# Mutating a minibinder against TsaB

The target is TsaB, the type 1 dimerization subunit of the tRNA (adenosine(37)-N6)-threonylcarbamoyltransferase complex, from Paracoccaceae.

Target sequence: MLPKPIILAFDTAAAHCAAVVVEGDKTLSARVELMAKGQAERLFPLIEEVLTETNMTWDKLSAIAVGTGPGNFTGIRISVSAARGLSLSLNTPAIGVSRPDAMAFGTKGRCTTIIDARQNRIYVQDFIDGNAISKVRVVSISEFESSHKVYCDNEVAFPAKRITTQTSLENAAQIAGERFMTKQPKPAPLYVRAPDATPPSDPSSPLLL

Starting binder: MKTKEELAEEYLEWAKKHPNDPKKYLKFMEFIVDFFEVLDDDDEILEKDLDEVDEIFNIAFDLPQ

The two are predicted to dock like this:
């Protein structure tokens, strides 16, 4: 008999501080707190509250899932660094999950995820059966069209099905549950890079890959 | 404004003096915010900067109790 994995997932990549605890495919506790700032001070207390509500302790965690963006850079840095630190102190795997991957998880057929990138721009990624078939790219929302299903975050002004923060984190936990027993890269922020990325910080030097 | 090296030294000195303080994680999160604000931005955080933060955390939490 195999024990069901217990996964903590959290994210601060948007104007929120959010955490869920799942056991197998069941969500035991979830919190999404909206806030413009203060995520660094709120994150660990929030996680402790979520664990206490479920009578879970840190040593029961099989893995940690953390959102890697794209989104608010400061918020991504907060949550990614927290997940890496927890992994070190608990000797527990930490799994980075992008917002597009979390939004597309469990979908069937072709779909496209879009996320607000500010200034009438969106982060776009294409999927088939929940698996990415393109890199994340930035486009103008006014130029965006799709003949396939579109899923969006709650910040995009676009008429498509919205994926909530709680659902995204539940999905990130499921992804981590599929991966944590294999070797995985440390969580790191998702950057959108050339040819569809921000130009390099030294504009006199071409981007070399 | 302090450098990322000065911020790390201050955090490690605090952690050395307070090995069992229940606020050690909160203080680490405050350090992380300050550390990345010195680097300032954008999509320029390199894997080496994340590795530096990991090393600082490992030192802080492996100190003698």
């Amino acid at each position: 008999m195999l024990p069901k994995p217990i996964i903590l997932a959290f994210d601060t990549a948007a104007a929120h501080c959010a955490a869920v605890v799942v056991e197998g495919d069941k969500t035991l506790s979830a919190r999404v707190e909206l806030m413009a700032k203060g995520q660094a001070e709120r994150l660990f207390p929030l996680i402790e509250e979520v664990l206490t509500e479920t009578n879970m302790t840190w040593d029961k965690l099989s893995a940690i899932a953390v959102g890697t963006g794209p989104g608010n850079f400061t918020g991504i840095r907060i949550s990614v660094s927290a997940a890496r630190g927890l992994s070190l102190s608990l000797n527990t795997p930490a799994i980075g999950v992008s917002r597009p991957d979390a939004m597309a998880f469990g979908t069937k057929g072709r779909c496209t995820t879009i996320i607000d990138a500010r200034q009438n721009r969106i982060y776009v990624q294409d999927f088939i059966d929940g698996n990415a078939i393109s890199k994340v790219r930035v486009v103008s929302i006014s130029e965006f069209e799709s003949s396939h299903k579109v899923y969006c975050d709650n910040e995009v002004a676009f008429p498509a099905k919205r994926i909530t923060t709680q659902t995204s984190l539940e999905n990130a936990a499921q992804i981590a549950g599929e991966r944590f027993m294999t070797k995985q890269p440390k969580p790191a922020p998702l950057y959108v890079r050339a040819p569809d990325a921000t130009p390099p910080s030294d504009p006199s030097s071409p981007l070399l890959l | 404004m302090k450098t990322k090296e000065e911020l790390a030294e201050e955090y490690l000195e605090w952690a050395k003096k307070h090995p069992n303080d229940p606020k050690k994680y909160l203080k680490f999160m405050e350090f992380i915010v300050d550390f990345f604000e010195v680097l300032d931005d954008d999509d320029e955080i390199l894997e080496k900067d994340l590795d530096e933060v990991d090393e600082i955390f490992n030192i802080a939490f492996d100190l003698p109790q």

All structures and binding changes here are computed predictions, not measurements.

## L50D

Binder L50, on helix 3, rests against target R84 and A188. With aspartate there, the design is expected to be a far weaker binder, and the baseline stays. No reliable bound arrangement emerges, plausibly because a short, charged side chain cannot replace leucine's nonpolar packing.

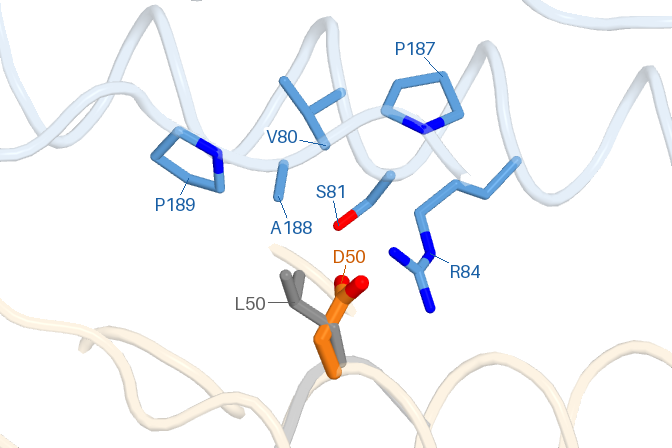
L50D, overlaid on the earlier pose, with the old side chain gray, the new one orange, and target residues including R84 and A188 blue. Here and below, any dashes link polar atoms that lie close in one sampled model; the text counts only contacts that most of the models share.

## D41L + D54L

Binder loop residue D41 hydrogen-bonds through its backbone to target R77. D54, on helix 3, touches target R84 and L88 and forms salt bridges with R84 and K186. Two leucines give a much weaker predicted binder, and neither is kept. The complex cannot be modelled with confidence. Losing the charge at 54 is a likely cause, though the mutations are not separated.

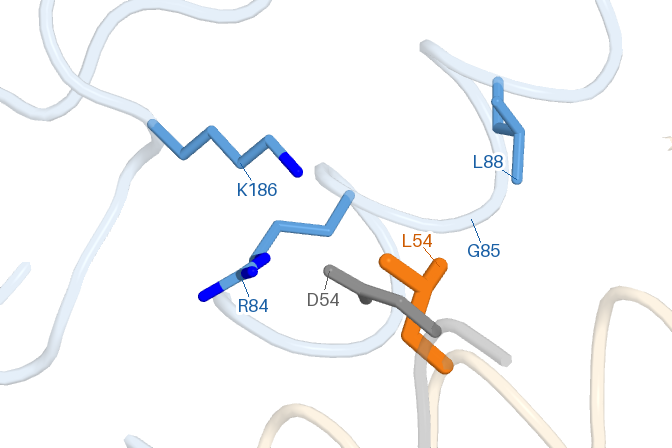
D54L beside target R84, G85, L88 and K186.

## D41N + E47F

Binder D41 has its backbone bond to target R77, while E47 on helix 3 pairs with target R84. The design is expected to bind about as well as the baseline, which stands. N41 has no lasting contact, and F47 lies against target A188 and Y191. The new aromatic packing may offset the lost polar interactions.

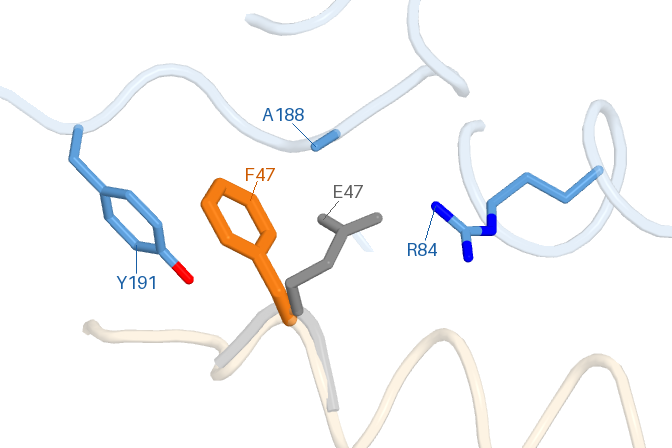
E47F with target R84, A188 and Y191.

## F57K

Binder F57, on helix 3, covers target G85, L88 and S89. Lysine is expected to make a far weaker binder and is dropped. The design finds no dependable placement. Glycine leaves a shallow spot on the target helix, which probably suits a broad ring better than a flexible, charged chain.

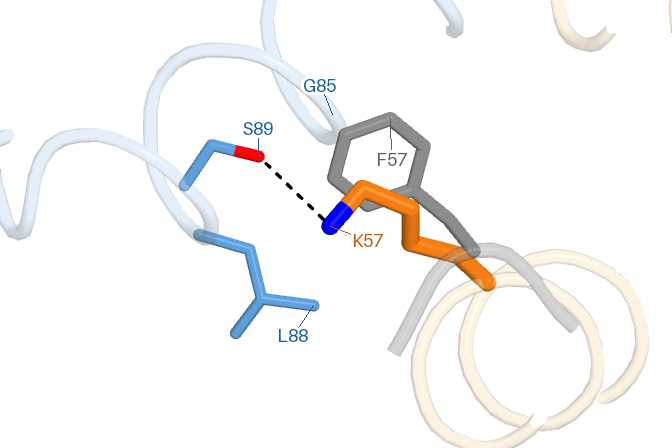
F57K facing target G85, L88 and S89.

## D41E + F57M

This pair alters binder D41, bonded to target R77, and the F57 ring over target G85, L88 and S89. The prediction is a weaker binder, so the baseline holds. E41 makes no stable contact, M57 retains only G85, and binder L50 loses target A188. Methionine seems to cover less of this patch than phenylalanine, although D41E may contribute.

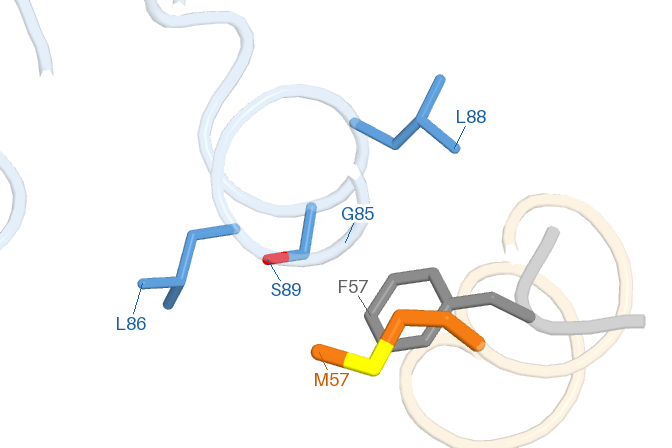
F57M with target G85, L86, L88 and S89.

## L50A

Alanine trims the binder leucine that meets target R84 and A188. This design is expected to be a much weaker binder and is set aside. Again there is no trustworthy pose. Since alanine adds no charge, the loss of leucine's nonpolar bulk could explain both this result and L50D.

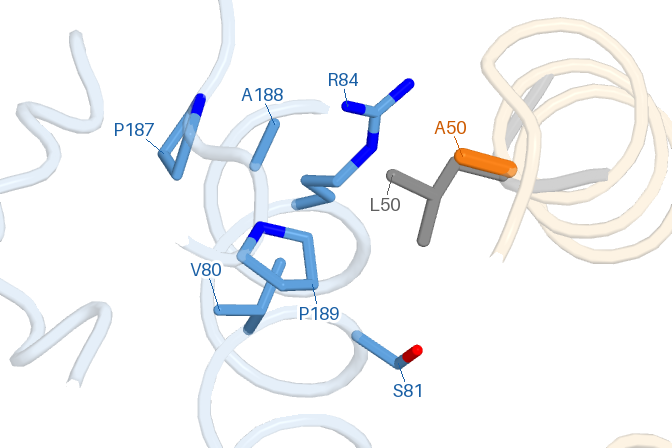
L50A, overlaid on the earlier pose, among target V80, S81, R84, P187, A188 and P189.

## Y25L

Binder Y25, on helix 2, leans on target F44 and hydrogen-bonds to target S89. With leucine, the design is expected to be a stronger binder, and it becomes the baseline. L25 keeps the F44 contact without the hydrogen bond, suggesting that a compact hydrophobic fit matters more here than the hydroxyl.

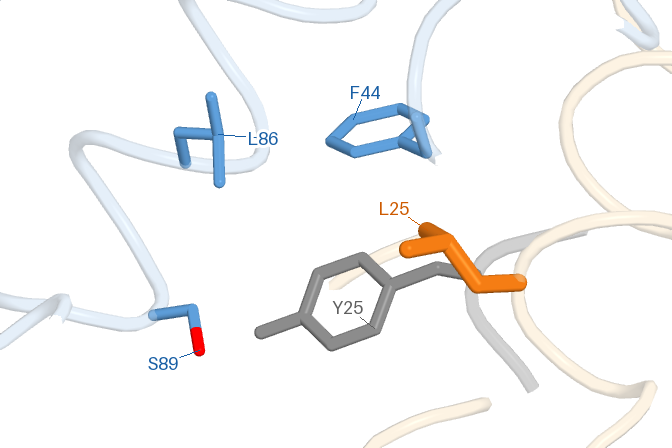
Y25L near target F44, L86 and S89.

## D54T + N58M

Binder D54 bridges to target R84 and K186 and touches L88, which binder N58, a helical turn along, only grazes. A far weaker binder is predicted, and both mutations are discarded. T54 and M58 each contact L88, but position 54's salt bridges vanish, binder L50 loses target A188, and binder F57 loses L88. The aspartate may hold helix 3 in position, though methionine could share the blame.

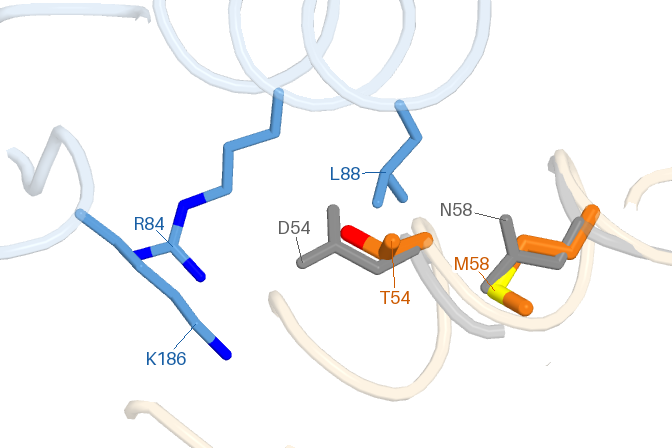
D54T + N58M with target R84, L88 and K186.

## K23N

Binder K23, on helix 2, has no persistent partner on the target. Predicted binding is essentially unchanged with asparagine, so lysine stays. N23 also makes no lasting contact, which probably explains the indifference.

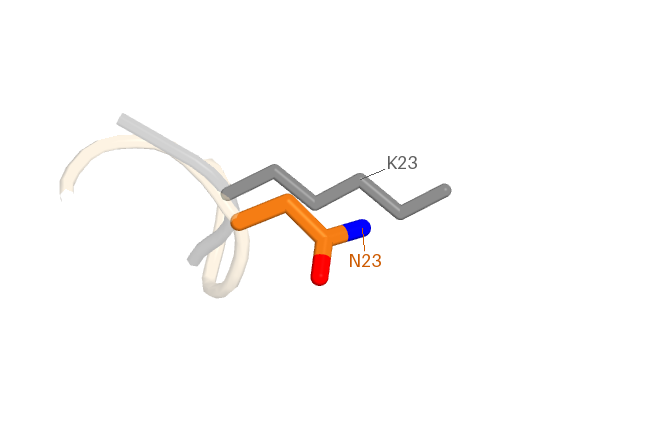
K23N, with no target residue near enough to draw.

## L39I + I45V

Neither of these binder loop residues holds a steady contact in the baseline, although I45 does in the starting design. The double mutant is expected to be a stronger binder, and both mutations carry forward. V45 sits against target R77 and makes a backbone hydrogen bond to target Y191, while I39 remains unengaged. The pair may help the loop settle against the target, but neither can be credited alone.

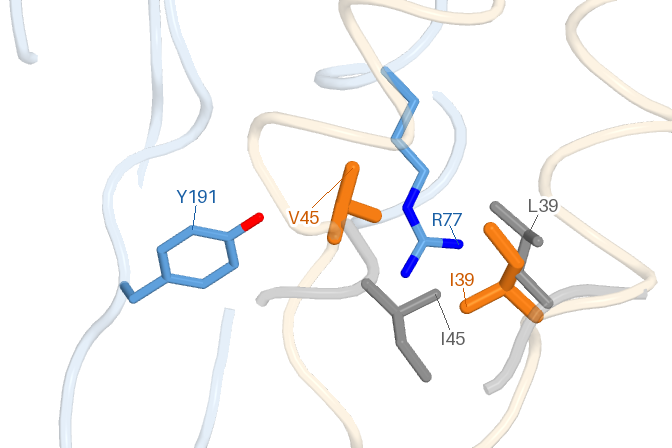
L39I + I45V with target R77 and Y191, the old binder overlaid on the new pose.

## D54E

Glutamate lengthens binder D54, which touches target R84 and L88 and pairs with R84 and K186. The design is expected to be a weaker binder and is not adopted. E54 keeps both salt bridges, but it and binder F57 lose contact with L88. Charge alone appears insufficient, and the extra methylene may fit poorly between the helices.

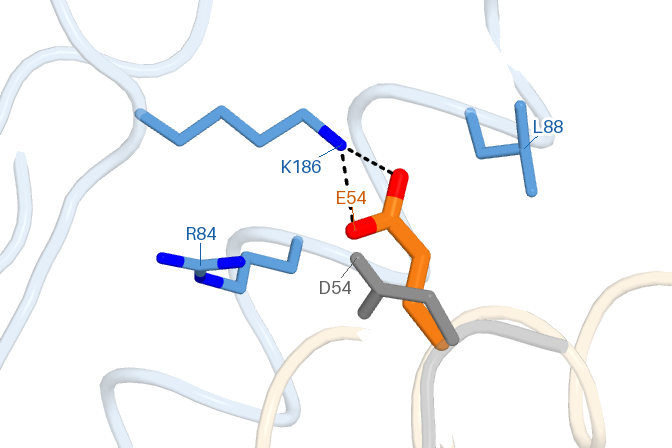
D54E beside target R84, L88 and K186.

## D40P

Binder D40 lies in the loop without a regular target contact. Proline leaves expected binding about the same, and the baseline is retained. P40 is similarly unengaged, while binder L50 gains a contact with target P189. The loop seems to tolerate stiffening here without benefiting.

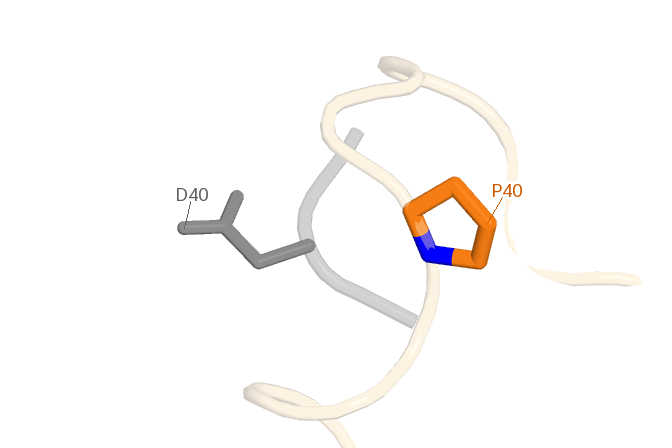
D40P, the old binder overlaid on the new pose, with no target residue close enough to show.

## L50I + L63A

Binder L50 contacts target R84 and A188, and L63, in the binder's tail, contacts target L88. Together these mutations give a much weaker predicted binder and are rejected. No convincing complex results. Isoleucine branches closer to the backbone and may fit leucine's site badly, but trimming L63 could also be responsible.

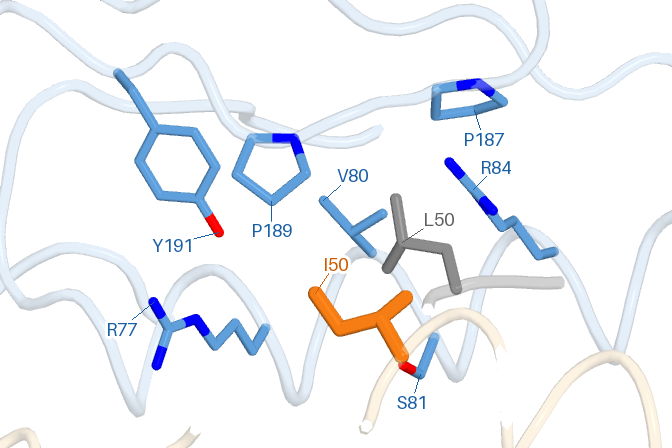
L50I among target residues including V80, S81, R84 and P189.

## N58K

Binder N58 only brushes target L88. With lysine, the design is expected to be a stronger binder and takes over as the baseline. K58 now lies against L88, probably using the hydrocarbon part of its long side chain while the charged tip stays in water.

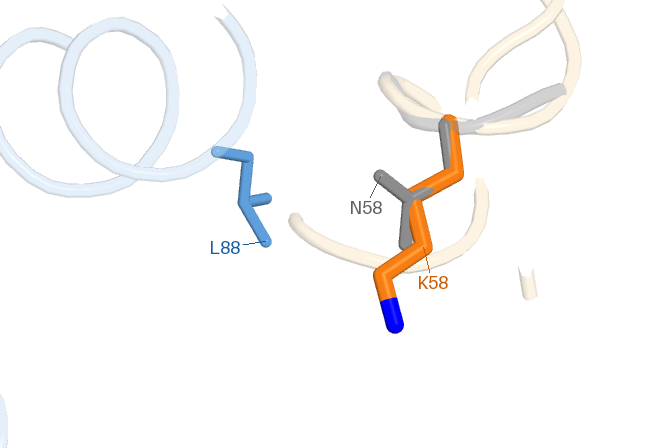
N58K next to target L88.

## H18N + D54E

Binder loop residue H18 has no stable target contact. In this baseline, D54 touches target R84 and L88 and forms a salt bridge only with R84. The pair yields a weaker predicted binder and is dropped. N18 stays unengaged, while E54 adds a bridge to target K186 but loses its packing against R84. Given the single mutant's result, glutamate is the likelier cause.

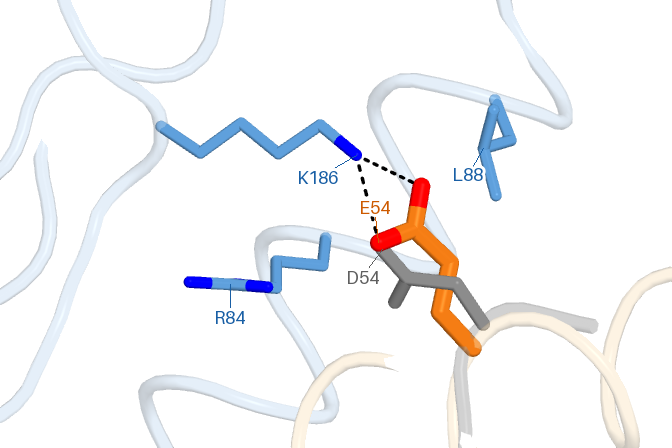
D54E with target R84, L88 and K186.

## D40P + D54E

Binder D40 has no steady partner, and D54 engages target R84 and L88. This design is expected to be a weaker binder, leaving the baseline in place. P40 skims target R77, binder F36 gains a backbone hydrogen bond to R77, and E54 keeps aspartate's contacts while adding a bridge to target K186. These gains do not explain the decline, though it matches the other D54E designs.

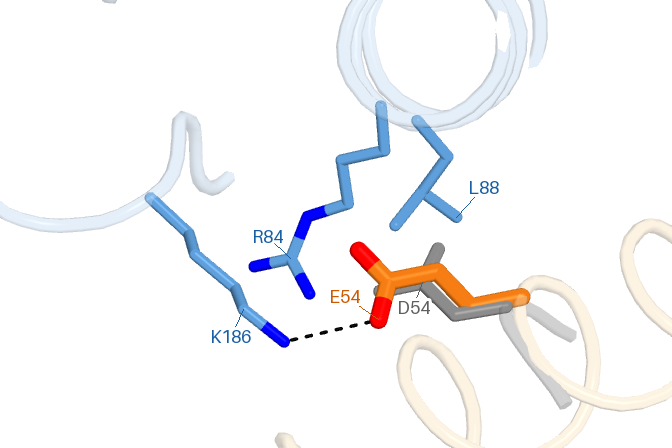
D54E alongside target R84, L88 and K186.

## L26S + D54E

Binder L26, on helix 2, rests on target E41, while D54 meets target R84 and L88. A far weaker binder is expected, and neither mutation is kept. S26 makes only glancing contact with target A40, E41, F44 and P45. E54 again adds the target K186 bridge, and binder V33 picks up target T74. The drop exceeds that of the other D54E designs, suggesting that losing leucine's packing adds a cost.

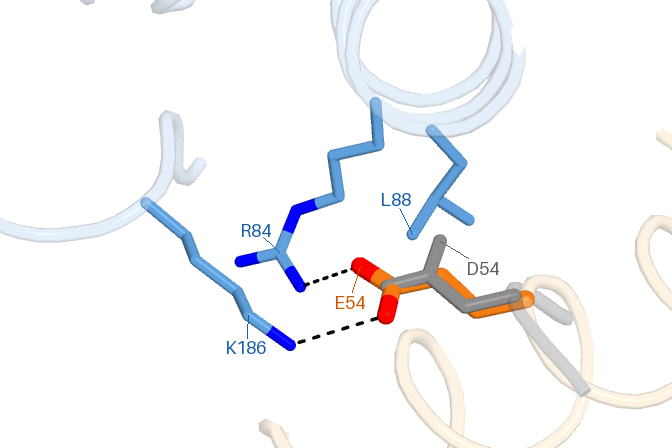
D54E near target R84, L88 and K186.

## Y25L + L39I + I45V + N58K

The best design carries these four mutations. It is expected to be a far stronger binder than the start, and its interface is predicted with confidence.

Final binder: MKTKEELAEEYLEWAKKHPNDPKKLLKFMEFIVDFFEVIDDDDEVLEKDLDEVDEIFKIAFDLPQ

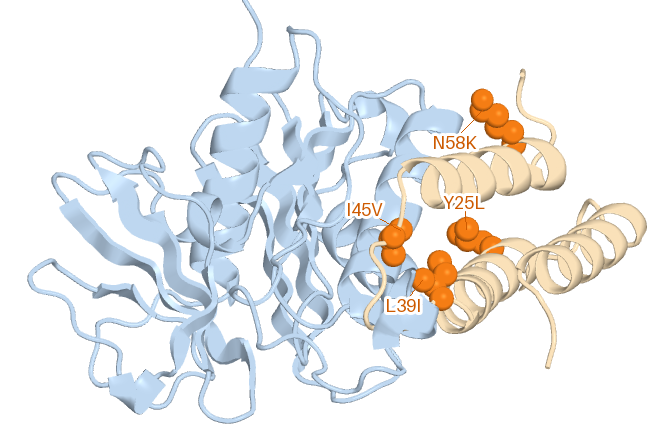
The final complex, with the target pale blue, the binder pale orange and the mutated side chains as orange spheres.

## What the predictions favor

On binder helix 3, the predictions favor leucine at 50 against target R84 and A188, a short acidic aspartate at 54 beside R84, and phenylalanine at 57 over target G85. Lysine at 58 reaches target L88, as does binder L63. Binder E47 and D51 add salt bridges to the target's R84/K186 patch, though E47 appears replaceable and D51 is untested.

On helix 2, they favor leucine at 25 against target F44, and probably leucine at 26. Binder M29, I32, V33 and F36, all untested, extend this nonpolar face along target R77 to A82. In the loop, I39 and V45 are favored together, with V45 contacting target R77 and Y191.

The changes to avoid are a small or charged residue at 50, lysine and probably methionine at 57, and lengthening or probably neutralizing D54. An extra salt bridge does not guarantee stronger predicted binding, and side-chain size and shape appear to matter alongside charge.